# Side-chain swaps in a minibinder against a HicB family antitoxin

Target sequence: MIYSYPGCFFQRPDGKYCVVFSDLNNLAAFGSSFDQALANAVNLLAGYIYNLIMKKERIPEPSDIQTLRPYVGDGYSRAFFQTVNVDVDEYAKYYYNSKTEATVTLPRWLEEYARREQIDISAVIQAYLTERYNKQHTVG

Starting binder sequence: MSQYELTAEDIFELAEKVKEKSKKNPKVTFEFTAKNGKKFRVKGEGEQIGDDLYEVQWNVEKL

Predicted structure:
Amino acid sequence: MIYSYPGCFFQRPDGKYCVVFSDLNNLAAFGSSFDQALANAVNLLAGYIYNLIMKKERIPEPSDIQTLRPYVGDGYSRAFFQTVNVDVDEYAKYYYNSKTEATVTLPRWLEEYARREQIDISAVIQAYLTERYNKQHTVG
Amino acid sequence: MSQYELTAEDIFELAEKVKEKSKKNPKVTFEFTAKNGKKFRVKGEGEQIGDDLYEVQWNVEKL
Repeated sequence: MIYSYPGCFFQRPDGKYCVVFSDLNNLAAFGSSFDQALANAVNLLAGYIYNLIMKKERIPEPSDIQTLRPYVGDGYSRAFFQTVNVDVDEYAKYYYNSKTEATVTLPRWLEEYARREQIDISAVIQAYLTERYNKQHTVG
Repeated sequence: MSQYELTAEDIFELAEKVKEKSKKNPKVTFEFTAKNGKKFRVKGEGEQIGDDLYEVQWNVEKL
């Protein structure tokens, strides 16, 4: 499923970017370059639309980019509009594969054992949860 | 955006303020003064959702 929304790209003289989707409550992403900001914007847009689909909520209609008014120039930052396209199915794995942090509490003897053996606790947790998920979601 | 007369730098600064303020509390409310001196109330949200991916959203009301 391909979704398209106009993004407003704001560029600073130092090359940093912010991308804003005014149709989606000013959903915004940041990047240290145009390419990074675009990649982040694609991922945010894909995740945002995916969540609407999963919650069966209304997907806002994209604005016609030709009707959007340009921002007033200020001599320091520039703004331009560009359509951002996402294949939500293709990028769903990226959005759900993004890392997040979790805090775990272990008995002292177990934490000391893991540290002494140089066991990567995050890798152990990920391996177990992935295996359990796959067993529960095996498609016939 | 001519309704609010925000410049490109105003938008970038506003977005960065939502990002920074949302690191302690994901929902934030603050006043923002644009380059032209006009004041806005900002209601923003932000969250780190990946290693290099920070998401923000906001709405503004002219004061």

The target was a HicB family antitoxin of a type II toxin-antitoxin system from Oscillospiraceae, possibly a single domain of the protein. The first helix of the 63-residue binder lay against target strand residues including Phe10, Arg12 and Phe30. The binder's third strand paired with the target backbone at Asn25 and Ala28 and also met the target helix bearing Asn40 and Leu44.

All structures and binding outcomes were computed, and nothing was measured. Each step swapped one or more binder residues in the incumbent, the best design up to that point, and was judged against it.

Step 1. Ala15Glu replaced a first-helix residue that rested against target Phe30. In this binder, the swap was predicted to reduce binding sharply. No reliable pose emerged, plausibly because a long, charged side chain could not fit where a methyl group had met the aromatic ring.

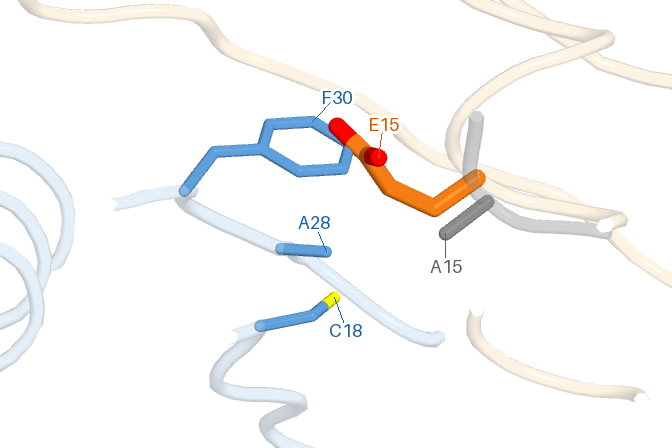
Ala15Glu near target Cys18, Ala28 and Phe30, with the variant laid onto the earlier pose (old side chain gray, new one orange, target residues blue). Each close-up shows one of several predicted models, with close polar atoms joined by dashes; a bond that most other predictions lack is treated as absent in the text.

Step 2. Lys19Phe changed the residue one helical turn along, which also touched target Phe30. The modelled interface after this swap was plausibly far less stable, and the binder could not be placed with confidence. Although aromatic rings often pair well, a rigid ring may have been unable to follow the path of the flexible lysine chain.

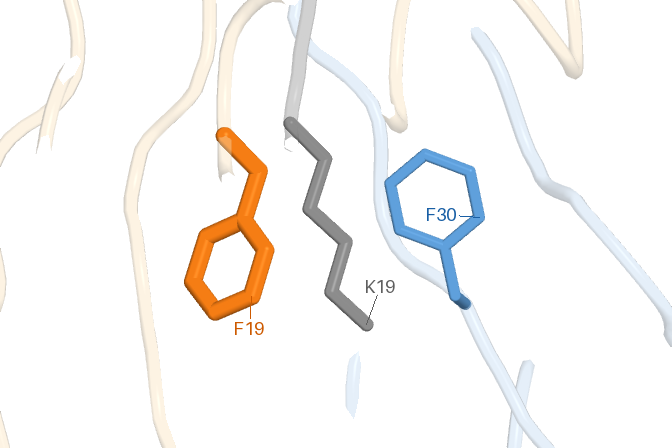
Lys19Phe beside target Phe30.

Step 3. Trp58Asn altered a third-strand residue that covered target Val20, Asn26 and Ala28 and hydrogen-bonded through its backbone to Asn25 and Asn26. As a result, much of the predicted affinity was lost. Asparagine still bonded to both target asparagines but reached neither Val20 nor Ala28. Binder Ile11 picked up contact with Val20, yet this apparently could not replace the broad indole surface.

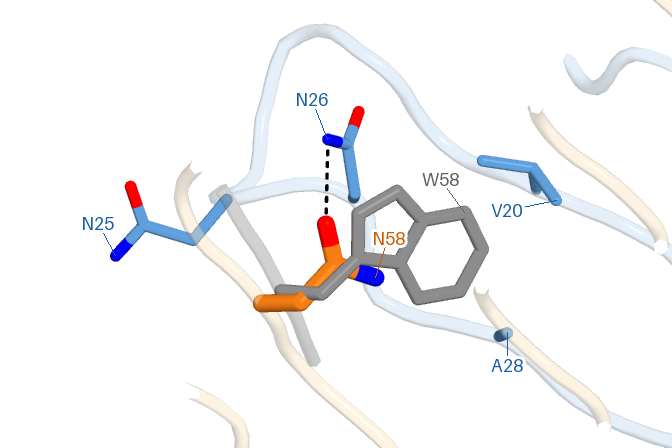
Trp58Asn with target Val20, Asn25, Asn26 and Ala28.

Step 4. Phe12Thr replaced a first-helix ring nestled among target Phe10, Arg12, Lys16, Tyr17 and Cys18. The swap was expected to weaken the complex greatly. No dependable binding mode was found, probably because the small threonine left this pocket mostly empty.

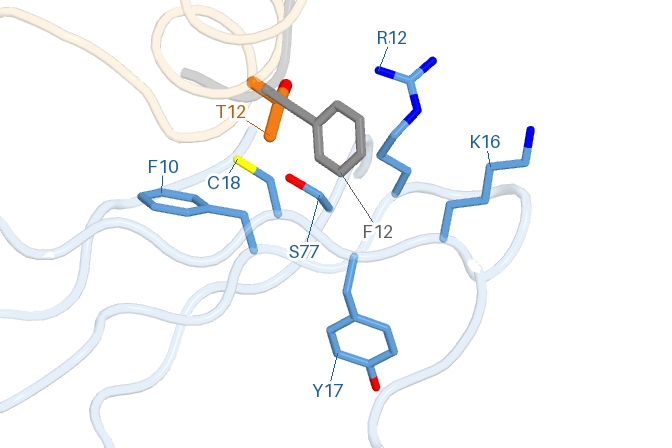
Phe12Thr among target Phe10, Arg12, Lys16, Tyr17, Cys18 and Ser77.

Step 5. Leu53Glu changed a third-strand residue lying against Asn40 and Leu44 of the target helix. In this binder, it markedly reduced predicted binding. Glutamate only grazed Asn40, and the neighbouring binder Asp52 lost its backbone hydrogen bond to that residue. A carboxylate was presumably a poor partner for the nonpolar Leu44.

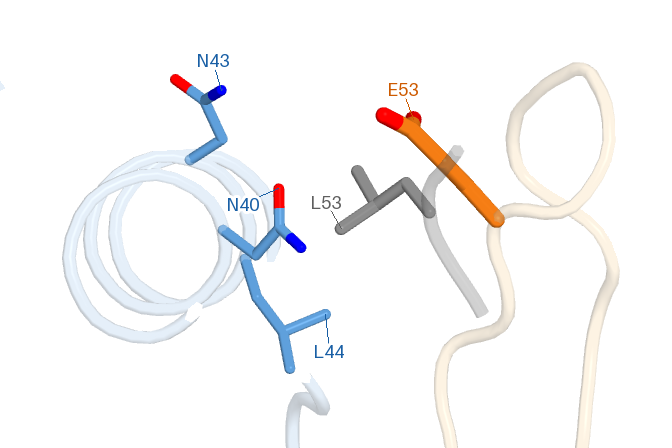
Leu53Glu facing target Asn40, Asn43 and Leu44.

Step 6. Ala15Lys put a positive charge at the alanine touching target Phe30. The interface was predicted to be much less stable, and no credible pose was obtained. Since both charges had fared alike, the likely obstacle was bulk or the burial of a charge of either sign.

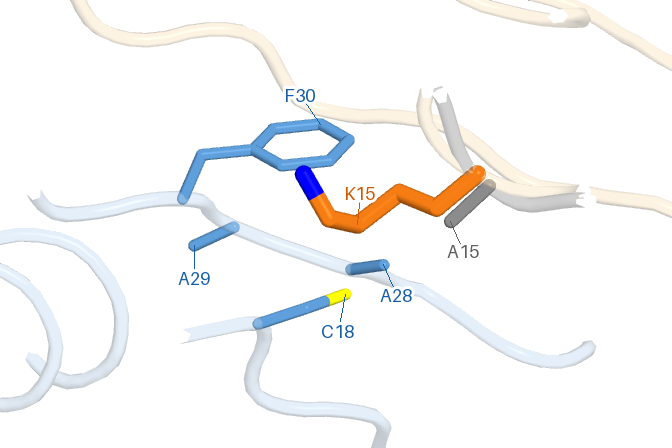
Ala15Lys near target Cys18, Ala28, Ala29 and Phe30, with the variant laid onto the earlier pose.

Step 7. Ile11Tyr replaced a first-helix residue in contact with target Phe10 and Tyr71. Predicted affinity was lost as a result. Tyrosine kept Phe10 but not Tyr71, suggesting that the compact, branched isoleucine fitted the two rings better.

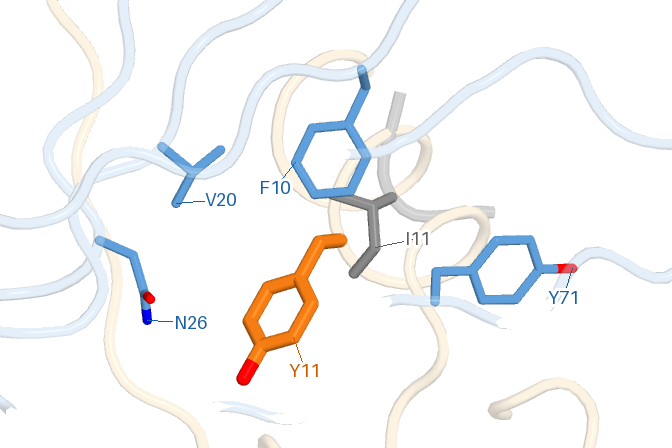
Ile11Tyr with target Phe10, Val20, Asn26 and Tyr71.

Step 8. Gln57Leu changed a third-strand residue that leaned on target Leu27. The swap was expected to strengthen the complex, and the variant became the incumbent. Leucine retained Leu27 and added target Asn25 and Tyr48, while binder Leu53 gained contact with target Asn43. A hydrocarbon side chain probably suited the Leu27 and Tyr48 surface better than an amide did.

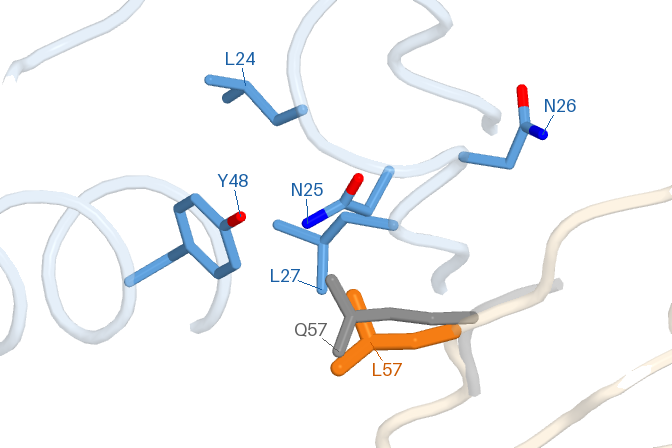
Gln57Leu with target Leu24, Asn25, Asn26, Leu27 and Tyr48.

Step 9. Gln3Ser, Leu53Gly and Glu55Tyr were made together. Gln3, in a binder loop, had touched target Tyr71; Leu53 had met Asn40, Asn43 and Leu44; and third-strand Glu55 had lain across Leu27 and Leu44. In this binder, the combination strongly reduced predicted binding. Tyr55 kept both target leucines, but Ser3 and Gly53 made no lasting contact, and the first helix lost some contacts with target Phe10 and Ser77. Removing the Leu53 side chain was a plausible cause, though it was not isolated.

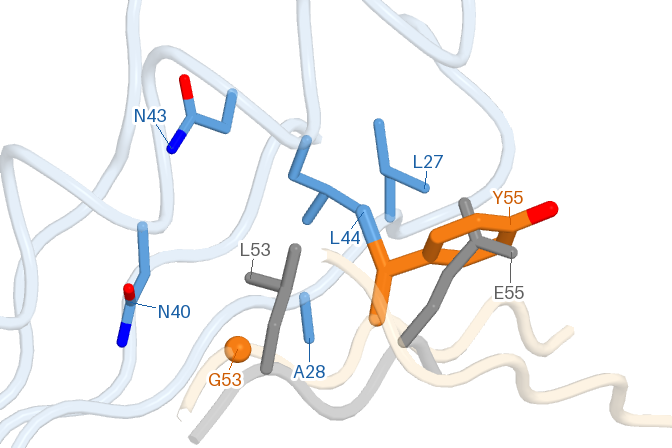
Glu55Tyr and Leu53Gly with target Leu27, Ala28, Asn40, Asn43 and Leu44.

Step 10. Tyr4Arg, Leu53Val and Leu57Ala replaced a loop residue touching target Arg69 and the two leucines facing the target helix and the Leu27 patch. The modelled interface was plausibly far less stable, with no trustworthy pose. Shortening both leucines and setting an arginine near Arg69 could each have contributed.

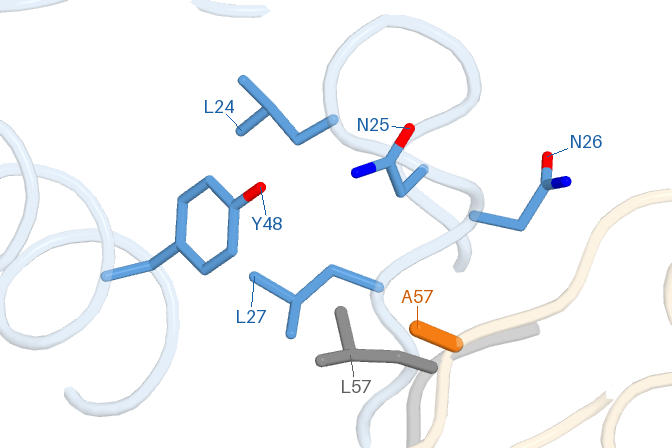
Leu57Ala with target Leu24, Asn25, Asn26, Leu27 and Tyr48.

Step 11. Glu55Asp shortened the side chain spanning target Leu27 and Leu44 by one methylene. As a result, predicted affinity fell steeply, and the pose became uncertain. The charge was unchanged, so glutamate had probably served through its aliphatic stem, whereas aspartate would hold its carboxylate nearer the leucines.

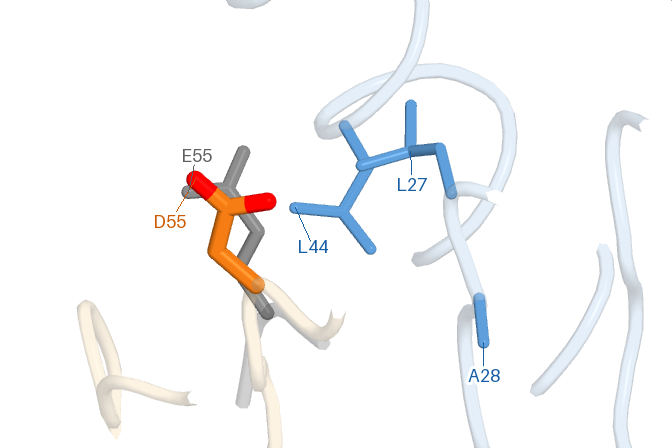
Glu55Asp with target Leu27, Ala28 and Leu44.

Step 12. Glu13Asp shortened a first-helix residue that only brushed target Arg12. This swap was expected to strengthen the complex and was carried into the incumbent. Aspartate formed a salt bridge with Arg12, and binder Ala8 gained contact with target Arg78. The shorter side chain seemingly placed its polar end better for the arginine.

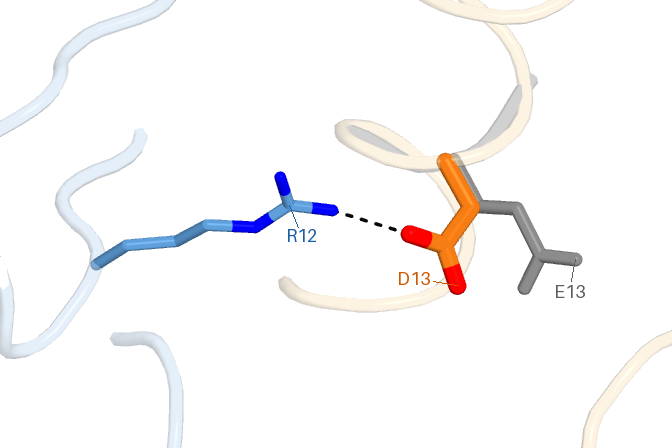
Glu13Asp beside target Arg12.

Step 13. Ile11Gln, Glu55Phe and Leu57Ser were combined. The old residues had touched, respectively, target Phe10 and Tyr71; Leu27 and Leu44; and Asn25, Leu27 and Tyr48. In this binder, the set was predicted to reduce binding severely, and no convincing pose remained. Making two hydrophobic contacts polar was a likely cause, but the three effects could not be separated.

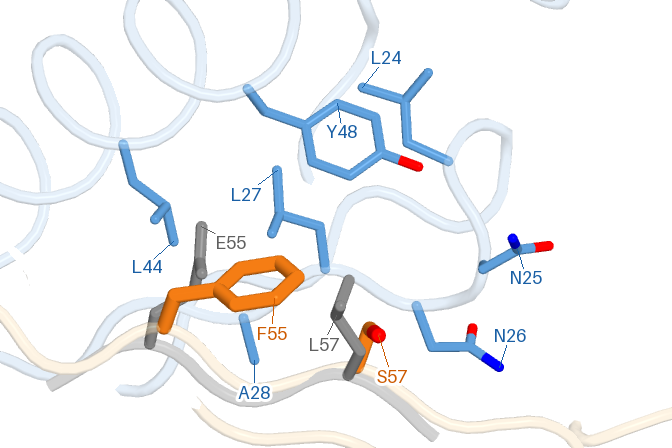
Leu57Ser and Glu55Phe near target Asn25, Leu27, Ala28, Leu44 and Tyr48.

Step 14. Lys21Leu changed a first-helix residue with no consistent target contact. The modelled interface was plausibly as stable as before, and the incumbent was kept. Leucine likewise stayed clear of the target. Elsewhere, binder Glu16 reached target Phe30, while Trp58 exchanged its Val20 and Ala28 contacts for a hydrogen bond to the Asn26 backbone, so those two contacts alone may not explain the value of tryptophan.

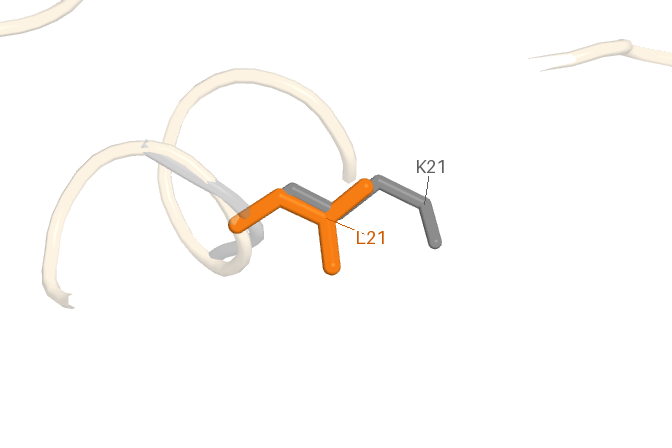
Lys21Leu, with no target residue close enough to be drawn.

Step 15. Glu9Asp, Ile49Leu and Glu55Arg were made together. Glu9, in the first helix, had formed a salt bridge with target Arg12 and hydrogen bonds with Ser77 and, through the backbone, the like-charged Asp74. Ile49, in the second strand, had skimmed target Leu44, and Glu55 had covered Leu27 and Leu44. Predicted affinity was gained, and all three swaps entered the incumbent. Asp9 kept the Arg12 and Ser77 interactions and added Tyr76, remaining near Asp74 without the hydrogen bond. Leu49 and Arg55 matched their predecessors' contacts. No single swap could be credited, but arginine's long stem fitted the idea that length mattered more than charge at position 55.

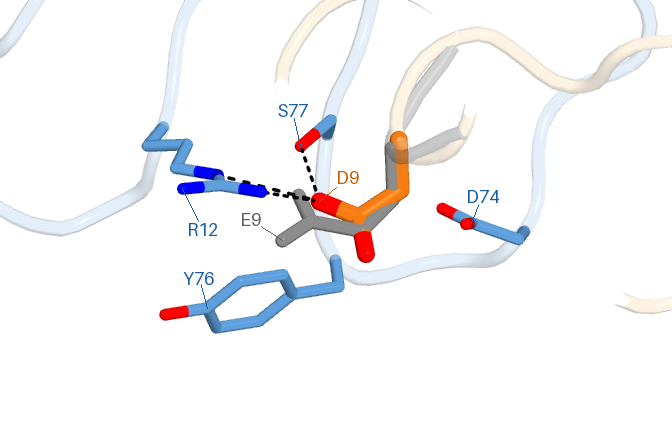
Glu9Asp with target Arg12, Asp74, Tyr76 and Ser77.

Step 16. Thr7Leu replaced the loop residue just before the first helix, which touched target Asp74. The swap was expected to weaken the complex substantially. Leucine found no stable contact, and binder Gln3, Ala8 and Asp9 lost their links to target Arg69, Arg78 and Arg12, respectively. Threonine often caps the start of a helix, so its removal may have unsettled this whole segment.

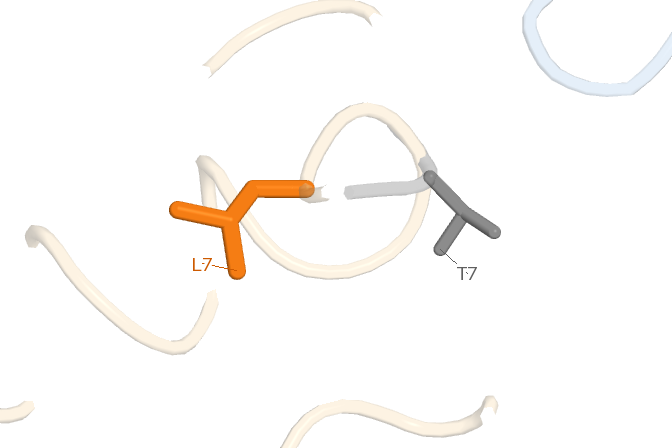
Thr7Leu, with the old binder laid onto the new pose and no target residue close enough to be drawn.

Step 17. Leu53Ile moved the branch point of the side chain against target Asn40, Asn43 and Leu44. In this binder, it reduced predicted binding. Isoleucine kept Asn43 and Leu44 but missed Asn40. Binder Asp9 gained a hydrogen bond to the target Ser77 backbone, while Gln3 and Ala8 lost target Arg69 and Arg78. Shape, as well as hydrophobicity, appeared to matter at position 53.

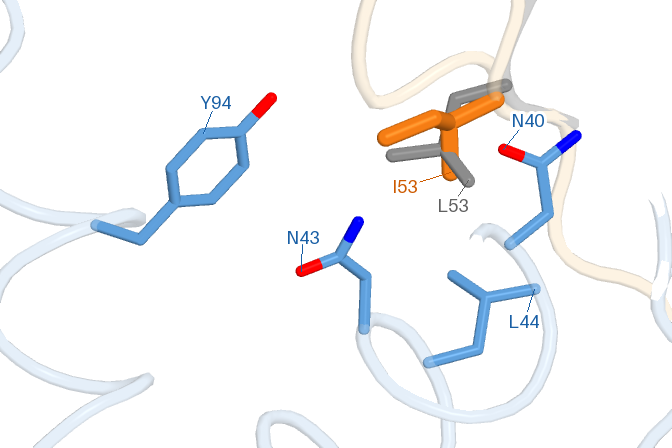
Leu53Ile with target Asn40, Asn43, Leu44 and Tyr94.

Step 18. Asp13Ser removed the charge from a residue salt-bridged to target Arg12. The interface was predicted to be about as stable as before, and the incumbent stood. Serine hydrogen-bonded to Arg12, suggesting that a short polar group sufficed, perhaps because binder Asp9 and Glu16 already paired with that arginine.

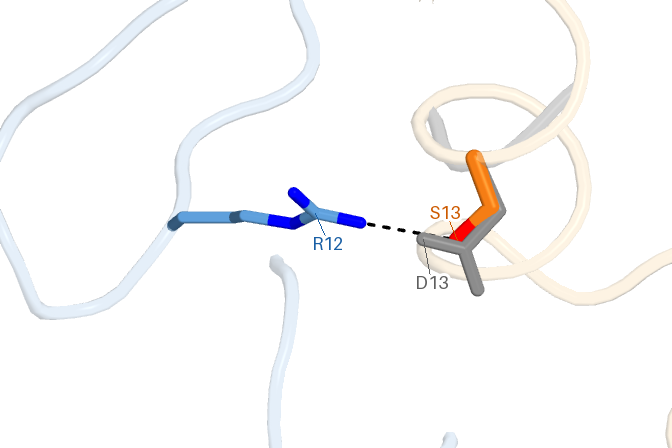
Asp13Ser beside target Arg12.

The best design was the one from step 15, carrying Glu9Asp, Glu13Asp, Ile49Leu, Glu55Arg and Gln57Leu. It was predicted to bind far better than the starting binder, with a confidently modelled interface.

Final binder sequence: MSQYELTADDIFDLAEKVKEKSKKNPKVTFEFTAKNGKKFRVKGEGEQLGDDLYRVLWNVEKL

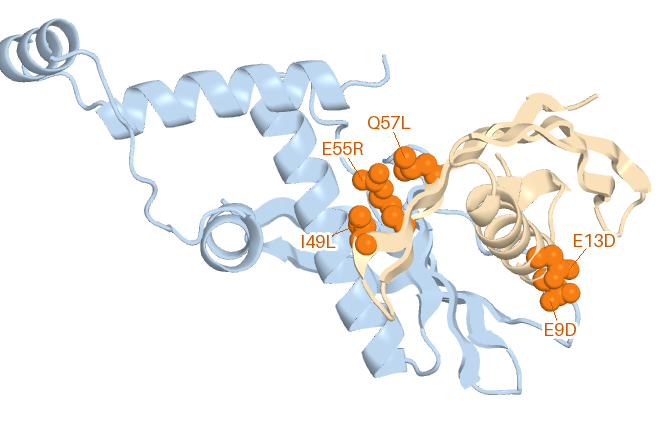
The final complex, with the target pale blue, the binder pale orange and the side chains that differ from the start shown as orange spheres.

Overall, the predictions favored a binder that held this target with both a helix and a paired strand. On the helix, they favored a large aromatic at position 12 for the pocket around target Phe10 and Cys18, isoleucine at 11 against Phe10 and Tyr71, and a small Ala15 and flexible Lys19 against Phe30. Target Arg12 was best met by a short polar residue at 13, with acidic neighbours at 9 and 16, and threonine was preferred at 7.

On the strand, the predictions favored leucine at 53 against the target helix, a long aliphatic stem of either charge at 55 over Leu27 and Leu44, leucine at 57 toward Tyr48, and tryptophan at 58. They disfavored long charged residues at 15, aromatic rings at 11 and 19, a charge or altered branching at 53, leucine at 7, and smaller side chains at 12, 55 and 58.